The target is an excisionase family DNA binding protein from Thermoactinomycetaceae, possibly a single domain of it.

Target sequence: MNKKIVFTLDEAADYLMVHPQTLYKMCRNGQLPAAKVGRSWRFHRDILDSFLKGEFQNGGNQEKVYHPG

Starting nanobody, numbered sequentially along the chain: QVQLQESGGGLVQAGGSLRLSCAASGRTSGIAFLGWFRKAPGKEREFVAAIHGRVGITYYADSVKGRFAFSRDNAKNTVYLQMNSLKPEDTAVYYCVAMSLLGFLSRRAESVDYWGQGTQVTVSS

A model of the two together, with the target as the first chain:
């Protein structure tokens, strides 16, 4: 009910079981939507869960439509 | 380094059930998912099922959804695949796999980090 838990980058990386540097690159590349507050990434738990469930169209398997560098 | 040890394969009649198990040991750093791929004669290796190691969300290929069920015991390094309503087209070598987050997102066999030795499942008509 209260979805007020906001994760830092390090907390989100631990939740997803991925190295923080990898998560940072995923956010930079548009593979995971996240809010940016100043220079810091913030993640709602619902966004992380939706990412794992594959509910985002660009969540990793659609990136080939664009020519990433 | 991760070692994966499968068991539970065998011969079963169509409509029957089997339960595969996979014990993971060794260092799991960088590994987010345990799961299963299968290789049938004349086909490429295909994704079957996976579970996220922390969140516990499960994933199934469309061809097995509703018939196969993933579970994990309290040790959390052993996973099971309950296979019900088996069909002859389920005949394959089933491989336990371990994957990083990015490897899993591709769903491609080439992105799997660790493979088990495989266990044969044969479904006779």

All structures and binding outcomes here are computed predictions, not measurements.

Round 1 applies R54S/V55L to CDR2 of the starting nanobody, the initial template, and predicted binding is reduced. Binder R54 forms a salt bridge with target D14, hydrogen-bonds to its backbone and lies against target Y15 and M17, while binder V55 touches target Y15 and L52. The variant cannot be placed reliably. Serine lacks arginine's charge and reach, but either edit could be responsible.

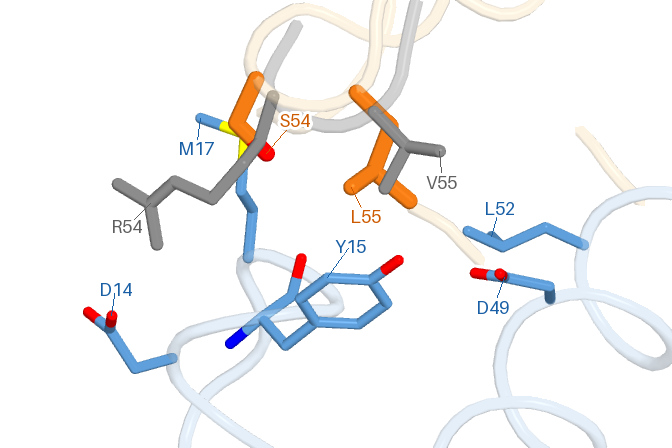
R54S/V55L overlaid on the template pose, with old side chains in gray, new ones in orange and target D14, Y15, M17, D49 and L52 in blue. Only one of the repeated predictions is pictured each time, with dashes for its possible hydrogen bonds; the text goes by what most predictions agree on, which may be fewer bonds.

In round 2, A32E/L105W ranks worse. In the template, A32 of CDR1 rests on target M17 and L105 of CDR3 on target F51. No dependable binding mode emerges for the variant. A charge beside methionine or a bulky indole beside phenylalanine could each disturb these nonpolar contacts.

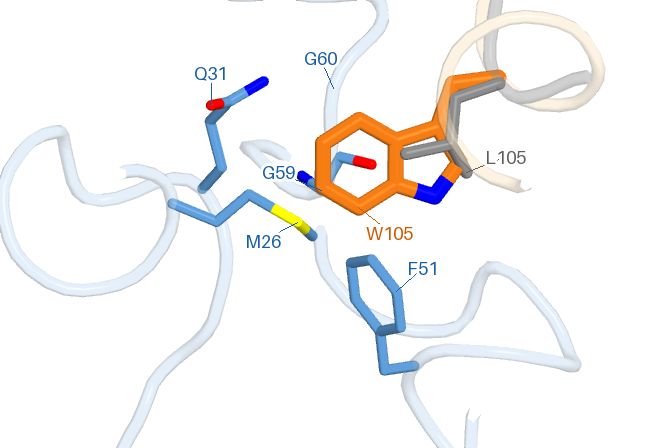
L105W superposed on the template pose near target M26, Q31 and F51.

Round 3 makes the single edit R54L, which is predicted to be deleterious. The model no longer settles on a complex. Leucine could still offer a greasy surface to target Y15 and M17 but cannot pair with target D14, suggesting that arginine's charged tip matters.

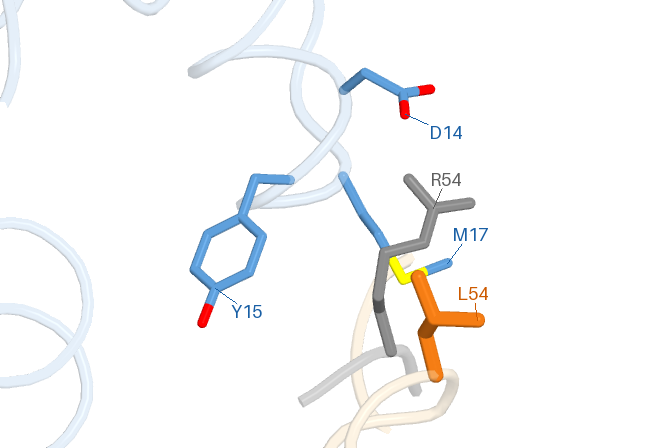
R54L overlaid on the template pose beside target D14, Y15 and M17.

With G53D/Y59F in round 4, the nanobody is less likely to bind, by the model. Both sites are in CDR2: G53 only grazes target M17, whereas Y59 lies against target L52 and hydrogen-bonds to its backbone. The variant's placement is uncertain. It loses a hydroxyl and gains an acid in the loop facing target D14, and either might be costly.

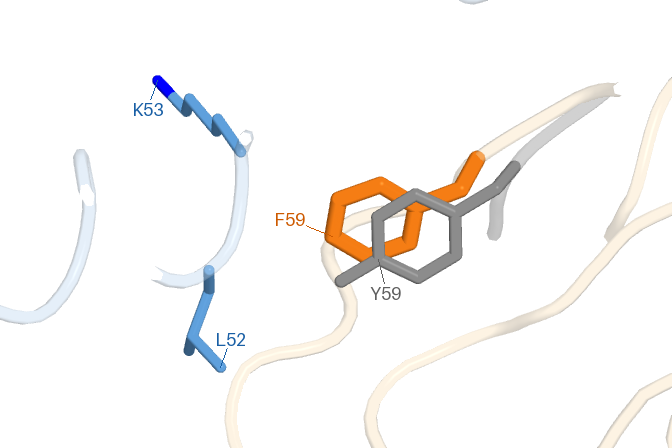
Y59F with target L52 and K53.

Round 5 introduces F33Y in CDR1 and is predicted to be neutral. F33 scarcely reaches target L52, while Y33 hydrogen-bonds to its backbone. The pose shifts, bringing binder I57 onto target D49 and binder F104 onto target K53, but binder Y59 loses its bond and packing with L52. One hydrogen bond seems to replace another, and the template is unchanged.

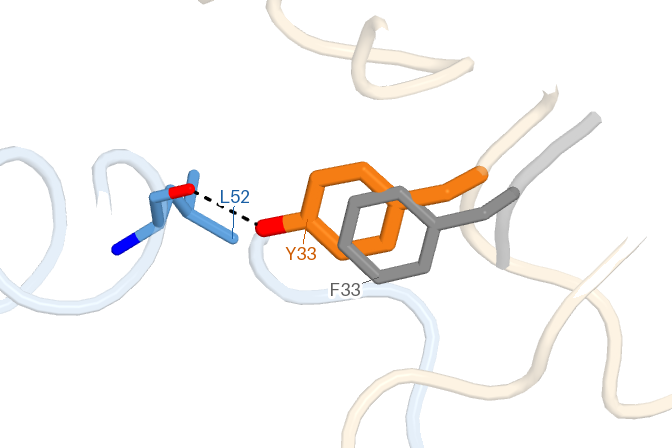
F33Y next to target L52.

The R54E/L105F variant of round 6 is expected to be a weaker binder. It yields no trustworthy pose. Glutamate puts a negative charge where arginine paired with target D14, a plausible source of repulsion, though the larger ring facing target F51 may also contribute.

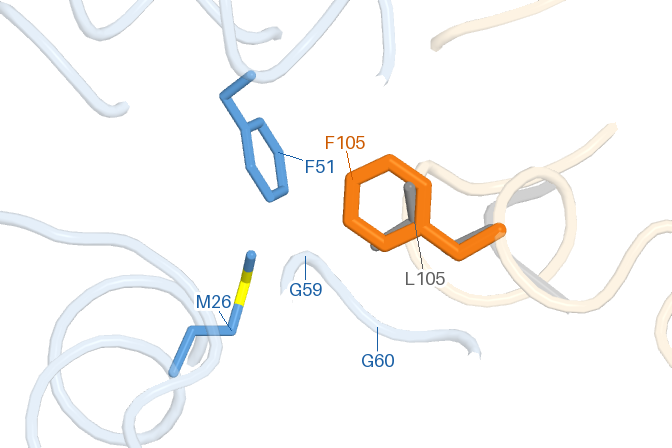
L105F superposed on the template pose near target M26 and F51.

For H52I/G53R in round 7, predicted binding is reduced. Binder H52 in CDR2 hydrogen-bonds to the backbone of target L16 and nestles among target L16, M17 and L52, while binder G53 skims M17. The variant's position is unresolved. Isoleucine's side chain cannot form that bond, although its effect is not separated from the arginine's.

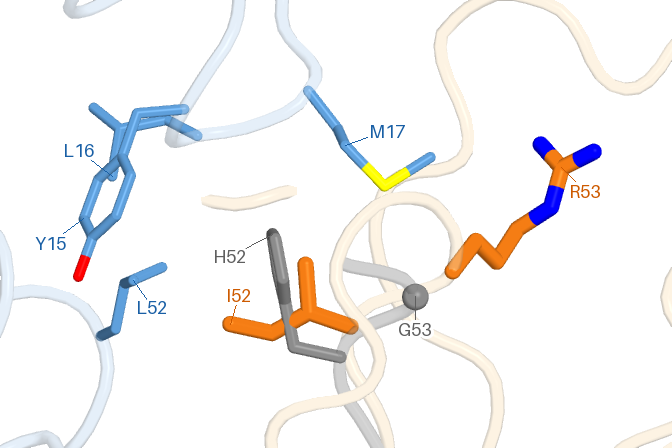
H52I/G53R with target Y15, L16, M17 and L52.

Round 8 makes the CDR3 edit F104Y, and predicted binding is greatly improved. F104 has no stable contact with the target, but Y104 packs against target L52 and hydrogen-bonds to its backbone. As the pose shifts, binder F33 meets L52 and binder I57 meets target D49, while binder Y59 gives up its L52 contacts. Unlike Y33, this tyrosine supplies packing as well as a bond, which may explain the different outcome. The variant becomes the template.

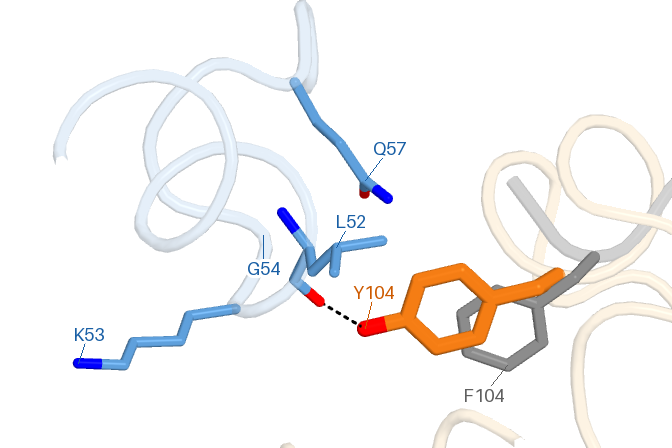
F104Y with target L52, K53, G54 and Q57.

In round 9, I57Y/L105I ranks worse. Y57 in CDR2 keeps isoleucine's contacts with target D49, L52 and K53 and adds a hydrogen bond to D49. Binder I105 stays on target F51, and binder Y59 reaches target G54. These contacts do not account for the decline.

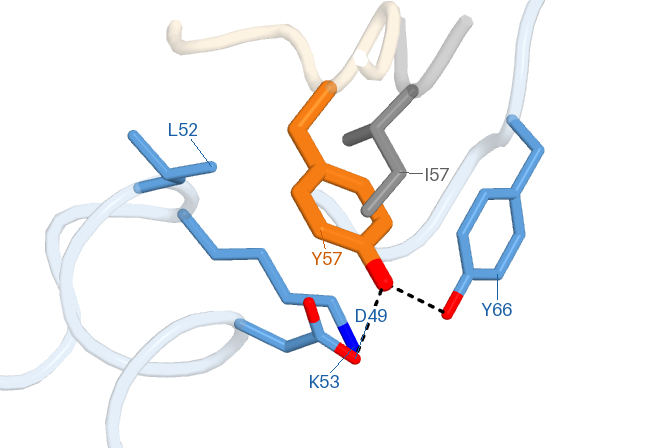
I57Y among target D49, L52 and K53.

Y104D, in round 10, is predicted to be strongly deleterious. The tyrosine's packing and backbone bond at target L52 give way to a complex the model cannot define. Aspartate is short and charged, and is probably unable either to cover the leucine or to donate a hydrogen bond to its carbonyl.

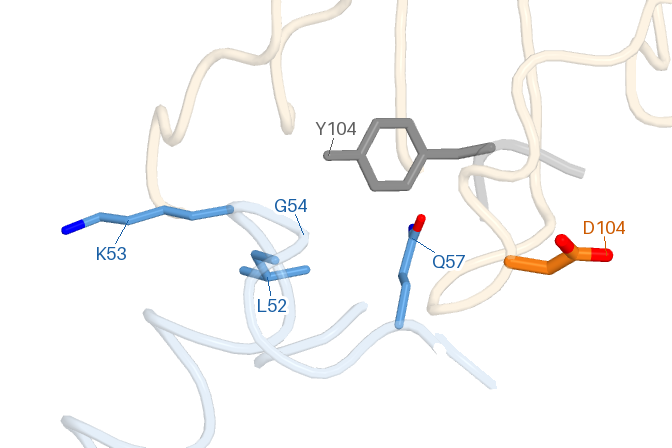
Y104D overlaid on the template pose near target L52, K53, G54 and Q57.

Round 11 combines F33L/L102H, giving a design that is much less likely to bind, by the model. In the template, F33 leans on target L52, and L102 of CDR3 covers target T22 and M26. No convincing arrangement is found for the variant. Losing the aromatic ring or bringing polar histidine against methionine could each weaken hydrophobic packing.

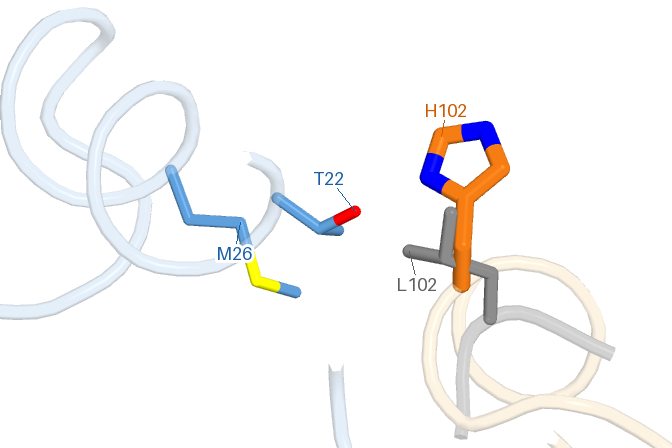
L102H beside target T22 and M26.

The A32W/L105Y pair in round 12 ranks far worse. Large aromatics replace the alanine on target M17 and the leucine on target F51, and the docking becomes unreliable. Crowding at one or both sites is a reasonable inference, consistent with rounds 2 and 6.

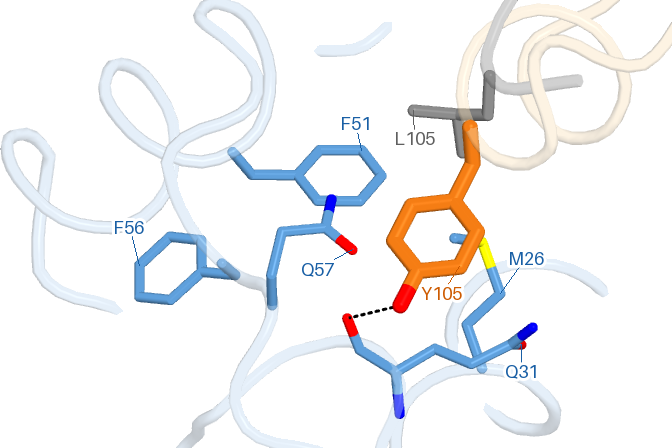
L105Y with target M26, F51, F56 and Q57.

Round 13 brings V55T/Y104F, and predicted binding is reduced. T55 retains valine's contacts with target Y15 and L52. F104 loses the backbone bond and only brushes target L52. Binder F33 also leaves that residue, while binder Y59 regains its bond and packing there. This largely reverses round 8, pointing to the missing hydroxyl at position 104.

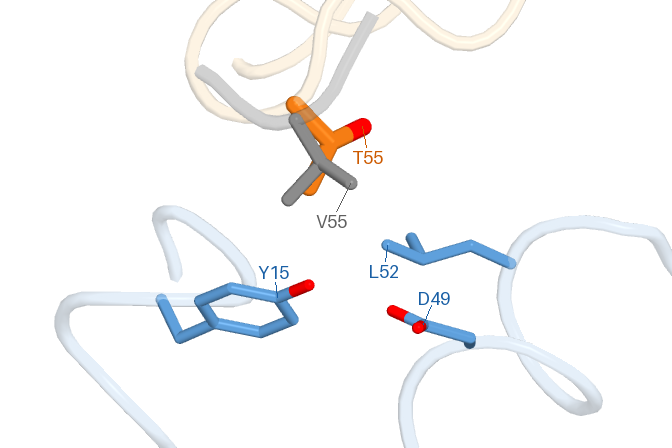
V55T near target Y15, D49 and L52.

In round 14, V55T/L105V is predicted to be beneficial. T55 again sits against target Y15 and L52, the smaller V105 still touches target F51, and binder Y59 gains contact with target G54. That contact also appeared in round 9, so it does not by itself explain the gain, and neither edit is isolated. Threonine's acceptability here supports Y104F as the cause of the decline in round 13. Both edits enter the template.

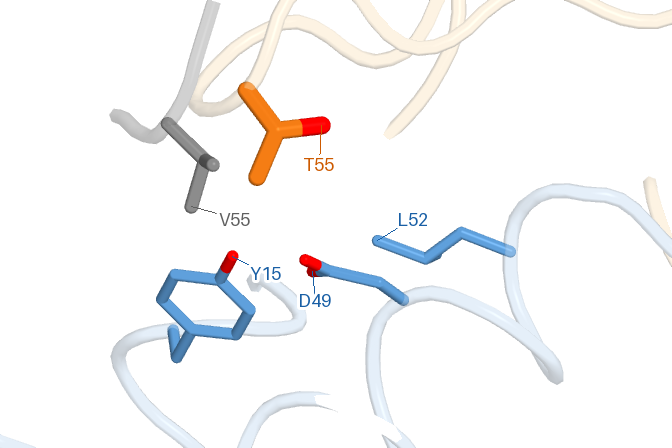
V55T alongside target Y15, D49 and L52.

Round 15 adds G53R/R107K, and the result is expected to be a stronger binder. R53 lies against target M17, which glycine hardly reached. In CDR3, R107 only skirted target G54, whereas K107 hydrogen-bonds to target Q57. Either new contact may help, and both edits are carried forward. Since R53 is accommodated here, H52I becomes the likelier problem in round 7, although the template then was different.

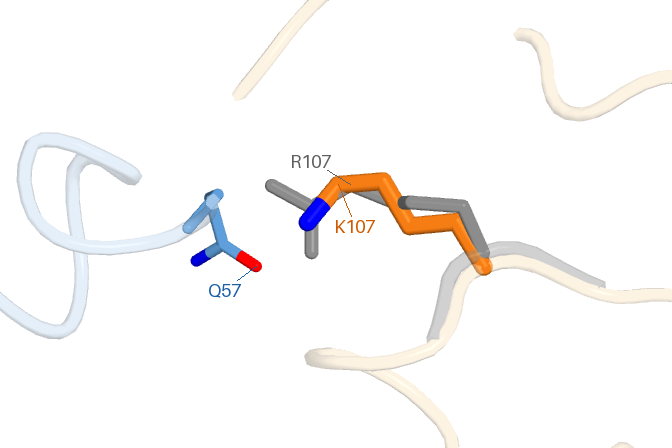
R107K and target Q57, with the previous binder superposed on the new pose.

With L101Y in round 16, predicted binding is sharply reduced. L101 of CDR3 sits in a hydrophobic cluster of target L16, V18, M26 and F51, and the tyrosine variant has no well-defined pose. The site probably fits leucine too closely to admit a longer, rigid ring with a polar tip.

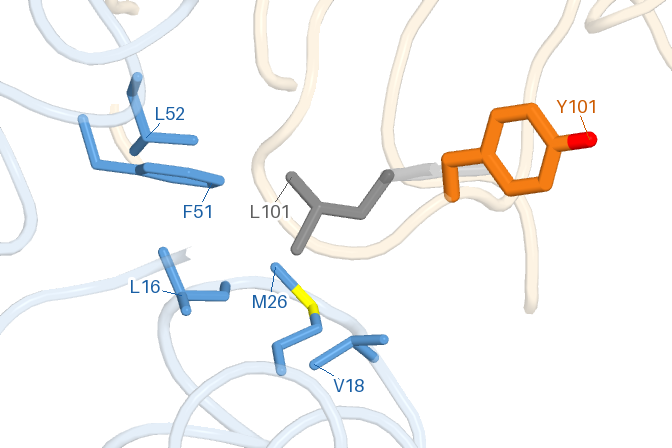
L101Y overlaid on the template pose among target L16, V18, M26, F51 and L52.

Round 17 makes I57V/Y59F, which ranks worse. The shorter V57 keeps target L52 and K53 but no longer reaches target D49. F59 lies on target K53 and G54 just as tyrosine does. The lost D49 contact is a candidate explanation, but a cost from removing the hydroxyl cannot be excluded.

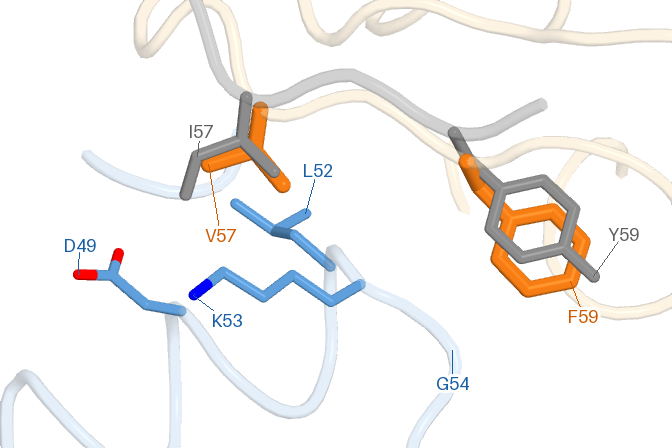
I57V/Y59F with target D49, L52, K53 and G54.

In round 18, A32I/R54V is predicted to be strongly deleterious. The model cannot locate the binder with confidence. Valine cannot maintain the salt bridge to target D14, in keeping with the other replacements of R54, and isoleucine may additionally crowd target M17.

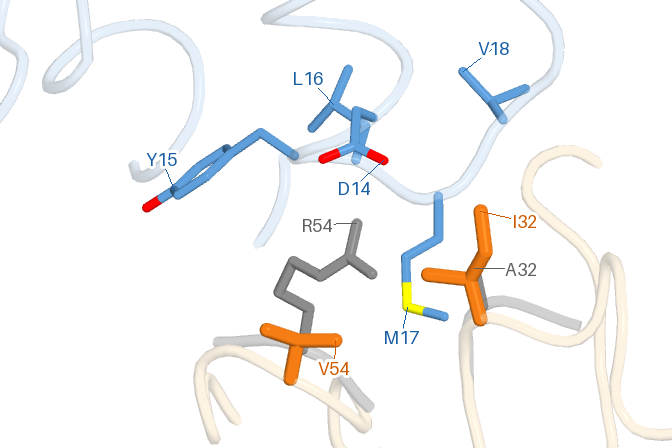
A32I/R54V superposed on the template pose near target D14, Y15, L16, M17 and V18.

The best design is the round 15 template, carrying G53R/V55T/F104Y/L105V/R107K. It ranks far better than the starting nanobody, and its predicted interface is of moderate confidence.

Final sequence: QVQLQESGGGLVQAGGSLRLSCAASGRTSGIAFLGWFRKAPGKEREFVAAIHRRTGITYYADSVKGRFAFSRDNAKNTVYLQMNSLKPEDTAVYYCVAMSLLGYVSKRAESVDYWGQGTQVTVSS

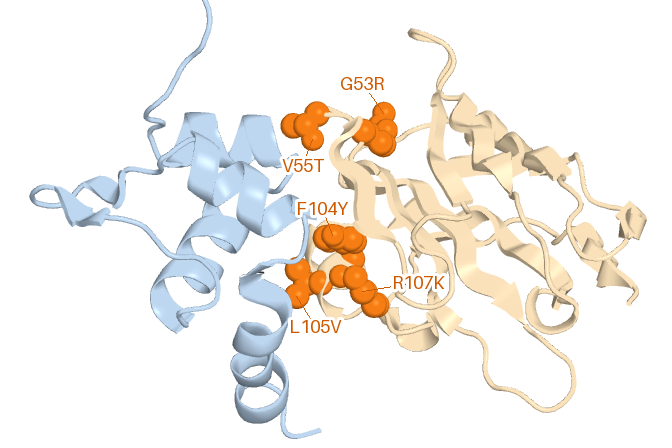
The final complex, with the target in pale blue, the binder in pale orange and side chains that differ from the start as orange spheres.

For this target, the predictions favor a binder that covers a largely helical, nonpolar surface and anchors itself with a few polar bonds. Single edits give the clearest guidance: arginine at binder position 54 to pair with target D14, leucine at 101 to fit among target L16, V18, M26 and F51, and tyrosine at 104 to pack on target L52 and bond to its backbone.

Paired edits give more tentative support to H52 for the bond to the target L16 backbone, A32 and R53 against target M17, and K107 toward target Q57. They also favor retaining F33, I57 and Y59 along target L52 to G54 and L102 on target M26, with compact side chains at 55 and 105, where threonine and valine rank well together.

The predictions discourage neutral or acidic replacements at binder position 54, tyrosine at 101 and loss of the tyrosine at 104. Less certainly, they argue against larger side chains at 32 and aromatics at 105. An added hydrogen bond does not guarantee better predicted binding, as Y33 and the Y57 variant show.